# Nanobody recognition of a GIY-YIG nuclease family protein

The target is a GIY-YIG nuclease family protein from *Elizabethkingia anophelis*.

Target sequence: MIKESTHYVYLLKCPLTNVVKYVGVSMNPKVRYRAHLNGFDNKAKCEWIKSLKSEGLLPVMEIVESCDKRVEVGAIENKYIELYRETIFNSNRKNNFSPEYHFNYVHKNK

Starting nanobody, numbered sequentially along the chain: QVQLQESGGGLVQAGGSLRLSCAASGNTLSTKTNGWYRQAPGKEREFVAAITRRDRTHYADSVKGRFTISRDNAKNTVYLQMNSLKPEDTAVYYCASDPGKYWGQGTQVTVSS

Folding the sequences together gives this model.
């Protein structure tokens, strides 16, 4: 019997400042965390992690939401990418950019 | 047990300077990352400065160029030199060790215009 898979939306944060630097999704966050520590799939993220390691520090992972439906997890991920877009390294954040979105995000409550 | 004791806070005019000290007992600060954080009334505690065990320093953008963190290993003490103080720097300042694991009780800094 195959159980429904849970997808976790998580943050990688600076251990000193608590600033969010990356948003990700994984069915196995512990495995994904280790892959981040050893990977090079995002140059800015990997350079940041390398600089932390040189100081004896590691990024902090925080799971912020979970979802059992794969088709819905992308929307949840995008919510957190939007929330933290000013500080994160995610490669695709610019592909959702519009001039109105970038210049007017501070005024969207008007 | 690890204890951190801040001192050096007080009232100062805008443009003035203060030096905060954080004396530690029960651990060796040179083997840890140490930091200063601050909390203004009604706001969340925010990062100010850190010094790592390799003596690399990090600063919040709002204090860069004005504040300097340093460590005296012989005295097991971390310092925060605060220059060009502004009213918005008014807060309780906390010393932390071992990325937020140990906290001091805080020292008040008040900057008047």

All structures and binding outcomes described here are computed predictions, not measurements.

## CDR2, position 99 and the surroundings of target E55

The first design combines R53I in CDR2 with P99V in CDR3. R53 only grazes target E55 and G56, and P99 only grazes target P15. The variant is predicted to bind more strongly than the starting nanobody and becomes the parent sequence. I53 rests against target E55, and V99 against target P15 and L57. Both branched, nonpolar side chains plausibly fill space better, although their contributions cannot be separated.

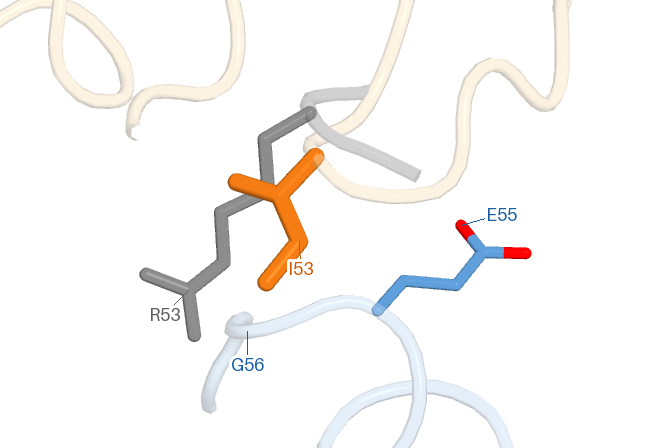
R53I near target E55 and G56, with the old side chain gray, the new one orange and target residues blue. In every panel, a dashed line is a polar contact in that particular model; the text counts only contacts that most of the models share.

The next design pairs T52L with R54K in CDR2, where T52 lies against target E55 and R54 hydrogen-bonds to the backbone of target S54. Together the mutations reduce predicted binding, and neither is kept. No reliable placement emerges for the variant, so the contacts cannot show which is responsible.

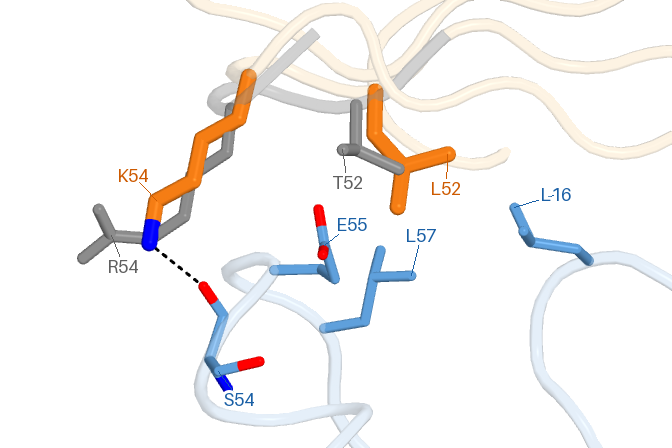
T52L and R54K with target L16, S54, E55 and L57.

T52W and V99T alter the binder's contacts with target E55 and with target P15 and L57, respectively. This is probably a much worse binder, and it is set aside. Its binding mode is uncertain. The bulky indole may crowd position 52, or the new hydroxyl at 99 may suit its nonpolar neighbors poorly.

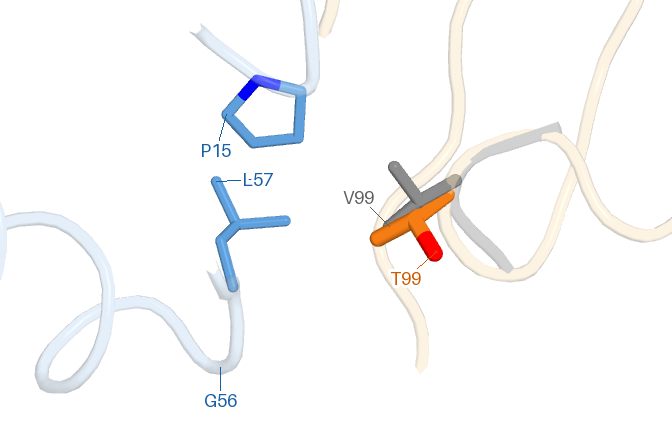
V99T, overlaid on the parent pose, with target P15, G56 and L57.

T52D changes only the threonine beside target E55. It is expected to lower affinity sharply and is discarded. The variant has no dependable pose, but repulsion between neighboring carboxylates is a reasonable inference.

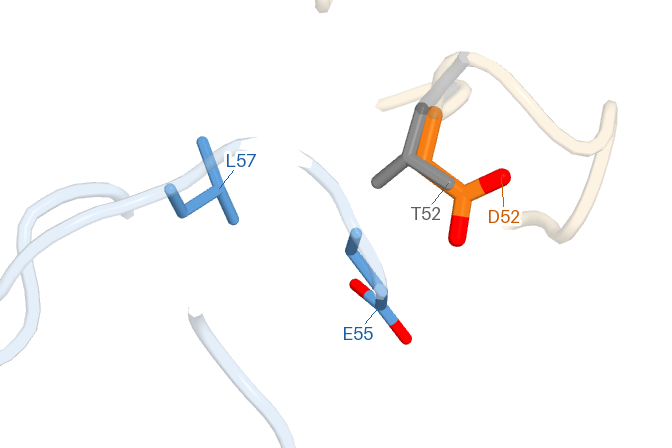
T52D, overlaid on the parent pose, with target E55 and L57.

R54I removes the arginine that hydrogen-bonds to the backbone of target S54. Modelled binding improves, and this design becomes the parent sequence. I54 settles against target E55, while I53 gains contact with target G56. Nonpolar contact along the glutamate's methylene groups apparently outweighs the lost hydrogen bond.

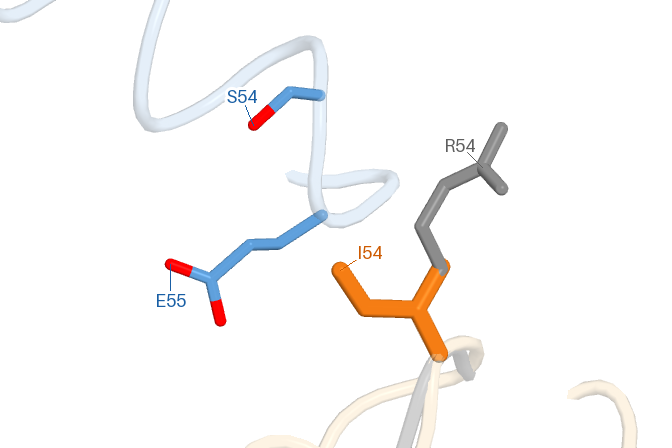
R54I with target S54 and E55, the parent overlaid on the variant's pose.

## CDR3 and CDR1 against the target's loops

G100Q adds a side chain in CDR3, where glycine makes no persistent contact with the target. The variant is predicted to be by far the stronger binder and is adopted as the parent sequence. Q100 hydrogen-bonds to the backbone of target P15 and to target N18. The pose shifts, and framework Y37 now also presses against target L16. The glutamine amide, both donor and acceptor, seems to anchor this loop.

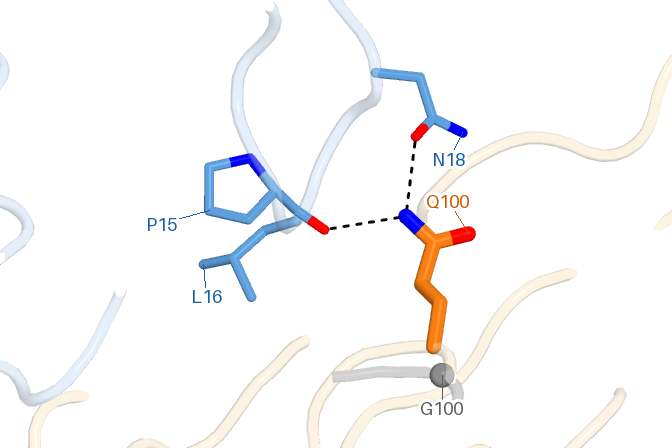
G100Q with target P15, L16 and N18.

T33L enlarges a CDR1 residue that contacts target L57. The mutation greatly reduces predicted binding and is dropped. L33 reaches both target L16 and L57, but T52 loses the hydrogen bond it makes to target E55 in the parent sequence, and I53 parts from target E55 and G56. The larger side chain may wedge CDR2 away.

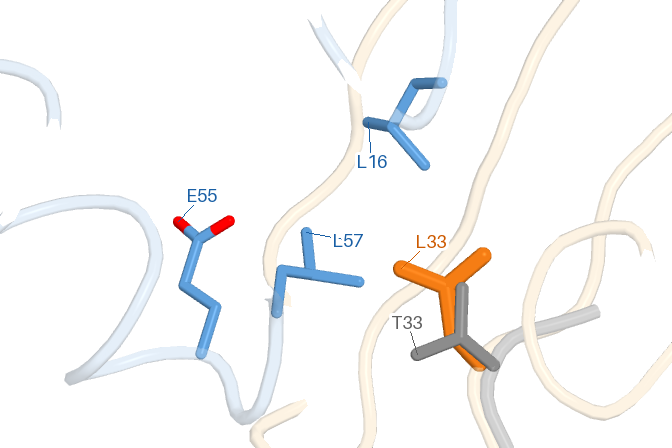
T33L with target L16, E55 and L57.

## CDR2 between target L16 and E55

H58K replaces a CDR2 histidine that lies against target L16 and hydrogen-bonds to target E55. The result is probably a worse binder, so the parent sequence stands. K58 still contacts target L16 and forms a salt bridge with target E55, yet the T52 hydrogen bond disappears. The new charge pair may disturb the existing arrangement around the glutamate.

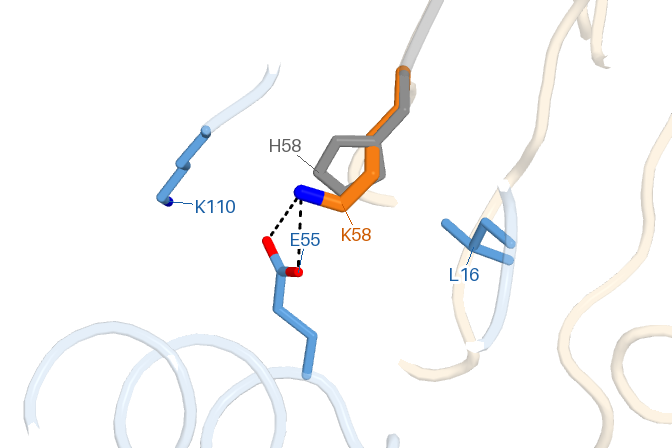
H58K with target L16, E55 and K110, the parent overlaid on the variant's pose.

T52H exchanges the threonine that touches and hydrogen-bonds to target E55. Affinity is expected to fall steeply, and the mutation is rejected. The complex cannot be modelled with confidence. Although histidine can donate a hydrogen bond, its ring may not fit here.

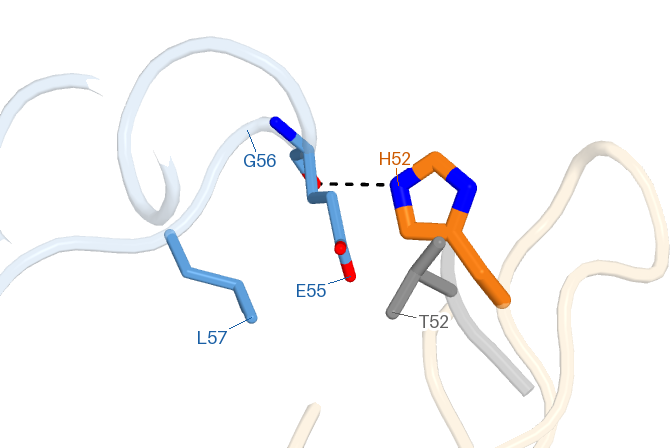
T52H with target E55, G56 and L57.

A50R lengthens a small CDR2 side chain that sits against target L16. Predicted binding deteriorates severely, and alanine stays. No trustworthy pose is found; presumably a long, charged residue has neither room nor a polar partner beside the leucine.

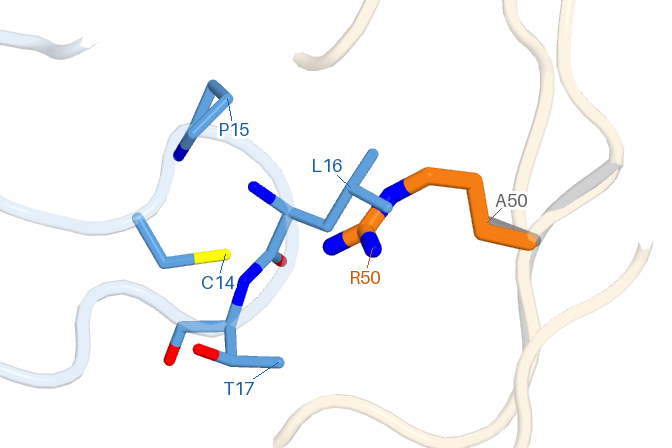
A50R, overlaid on the parent pose, with target C14, P15, L16 and T17.

R56W replaces the CDR2 arginine that runs alongside target E55 and forms a salt bridge with it. The variant is predicted to be much the weaker binder and is not retained. Its placement is unresolved, but tryptophan cannot pair with the negative charge, which is a likely cost.

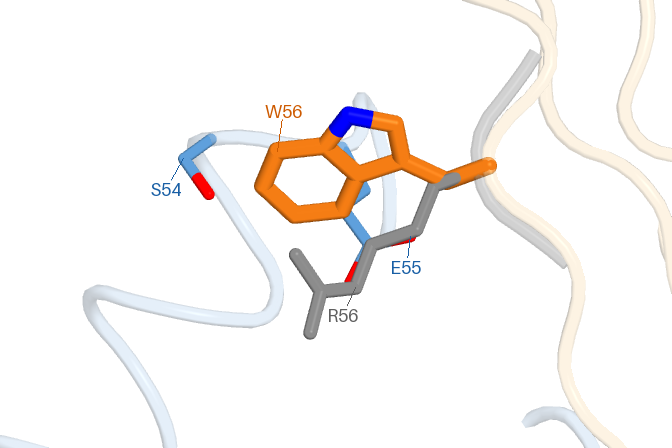
R56W, overlaid on the parent pose, with target S54 and E55.

T52N substitutes an amide for the hydroxyl bonded to target E55. It sharply reduces computed binding, and threonine remains. N52 still hydrogen-bonds to target E55, but the pose shifts: I53 and I54 both leave that residue, and I53 also leaves target G56. Alongside the other mutations at 52, this suggests that threonine's compact shape matters as well as its hydrogen bond.

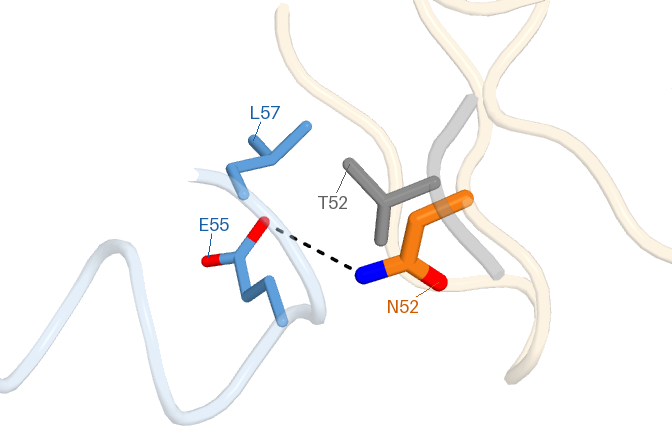
T52N with target E55 and L57.

## Contacts around target P15, L16 and L57

Q100N shortens by one methylene the side chain bonded to target N18 and the backbone of target P15. This is probably a worse binder, and it is not carried forward. N100 makes no lasting target contact, and Y37 no longer presses against target L16. The amide appears to need glutamine's reach.

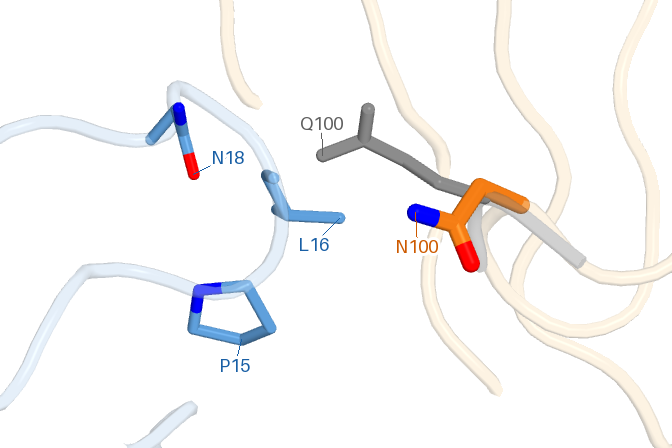
Q100N with target P15, L16 and N18.

R56T and V99I change the salt-bridge partner of target E55 and the valine against target P15. The pair is expected to lower affinity and is discarded. I99 touches target P15 and L57, whereas T56 hardly reaches target E55. The T52 hydrogen bond and the I53 contacts also vanish. Losing the salt bridge may loosen CDR2, although V99I could contribute.

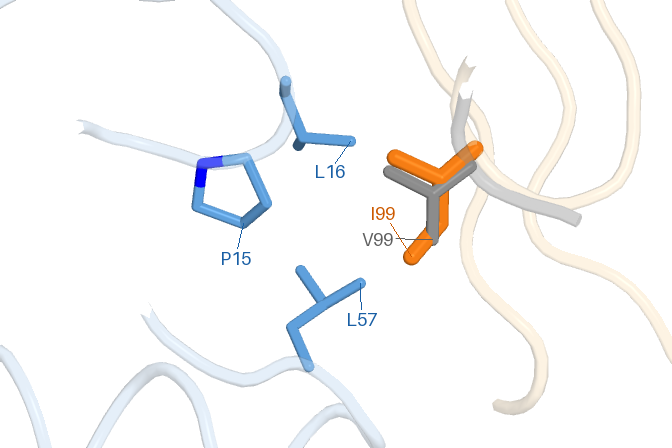
V99I with target P15, L16 and L57.

T33D and I53L alter residues that contact target L57 and target E55 and G56, respectively. Modelled binding deteriorates greatly, and the parent sequence is unchanged. Without a credible pose, the cause remains open: a carboxylate may be unwelcome beside the target's leucine, or the different branching at 53 may fit poorly.

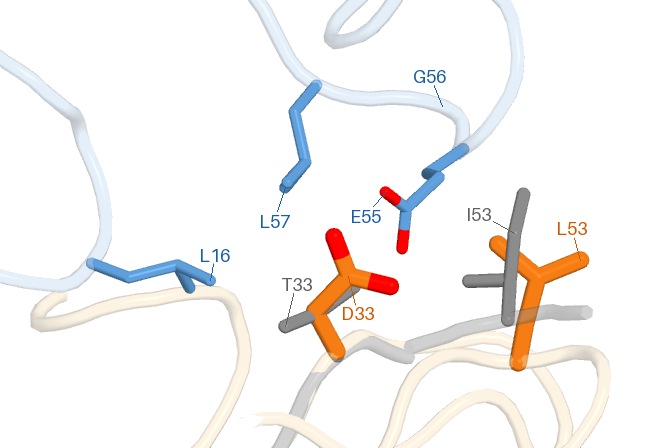
T33D and I53L, overlaid on the parent pose, with target L16, E55, G56 and L57.

H58M replaces the imidazole that touches target L16 and hydrogen-bonds to target E55. The variant is predicted to be a far weaker binder and is set aside. M58 preserves the leucine contact but not the hydrogen bond, and I53 loses target G56. Since lysine also falls short, this position seems to favor histidine's combination of a compact ring and a polar donor.

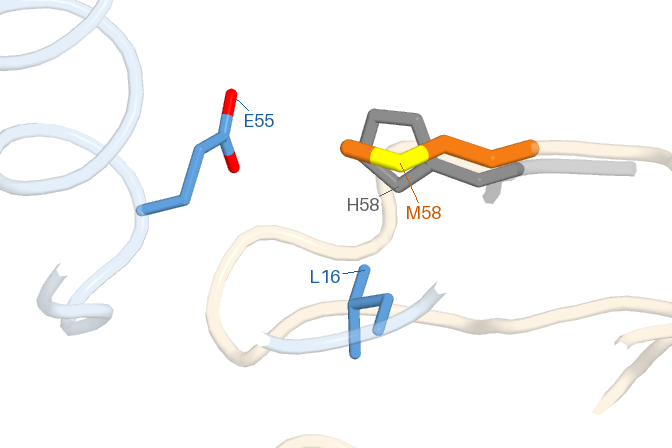
H58M with target L16 and E55.

## The complete interface

The best design is the one obtained with G100Q, which also carries R53I, R54I and P99V. It is predicted to bind far better than the starting nanobody, and its interface is modelled with confidence.

Final sequence: QVQLQESGGGLVQAGGSLRLSCAASGNTLSTKTNGWYRQAPGKEREFVAAITIIDRTHYADSVKGRFTISRDNAKNTVYLQMNSLKPEDTAVYYCASDVQKYWGQGTQVTVSS

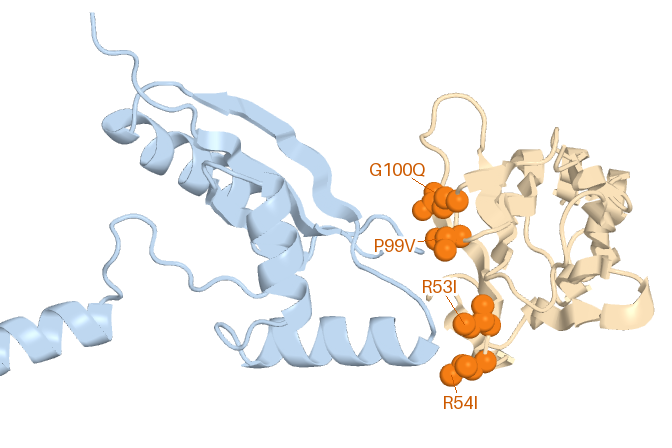
The final complex, with the target pale blue, the binder pale orange and the side chains of R53I, R54I, P99V and G100Q as orange spheres.

The predictions favor a binder that holds both the target's P15–N18 loop and its helical E55. Around target L16, the binder places framework Y37 and F47, a small A50 and the ring of H58. Y37 also hydrogen-bonds to that leucine's backbone and F47 touches target T17, although neither binder position is varied here. In CDR3, the favored arrangement is a nonpolar V99 against target P15 and a glutamine at 100, long enough to bond to the P15 backbone and to N18.

Target E55 is best served by hydrogen bonds from binder T52 and H58, a salt bridge from R56, and nonpolar contact from the isoleucines at 53 and 54. Beside target L57, the small T33 is preferred.

The changes to avoid, according to these predictions, are added bulk or charge at binder positions 33 and 50, replacement of T52 or H58, loss of the positive charge at 56, and a shorter side chain at 100. A new contact is unlikely to help if it displaces CDR2 from target E55.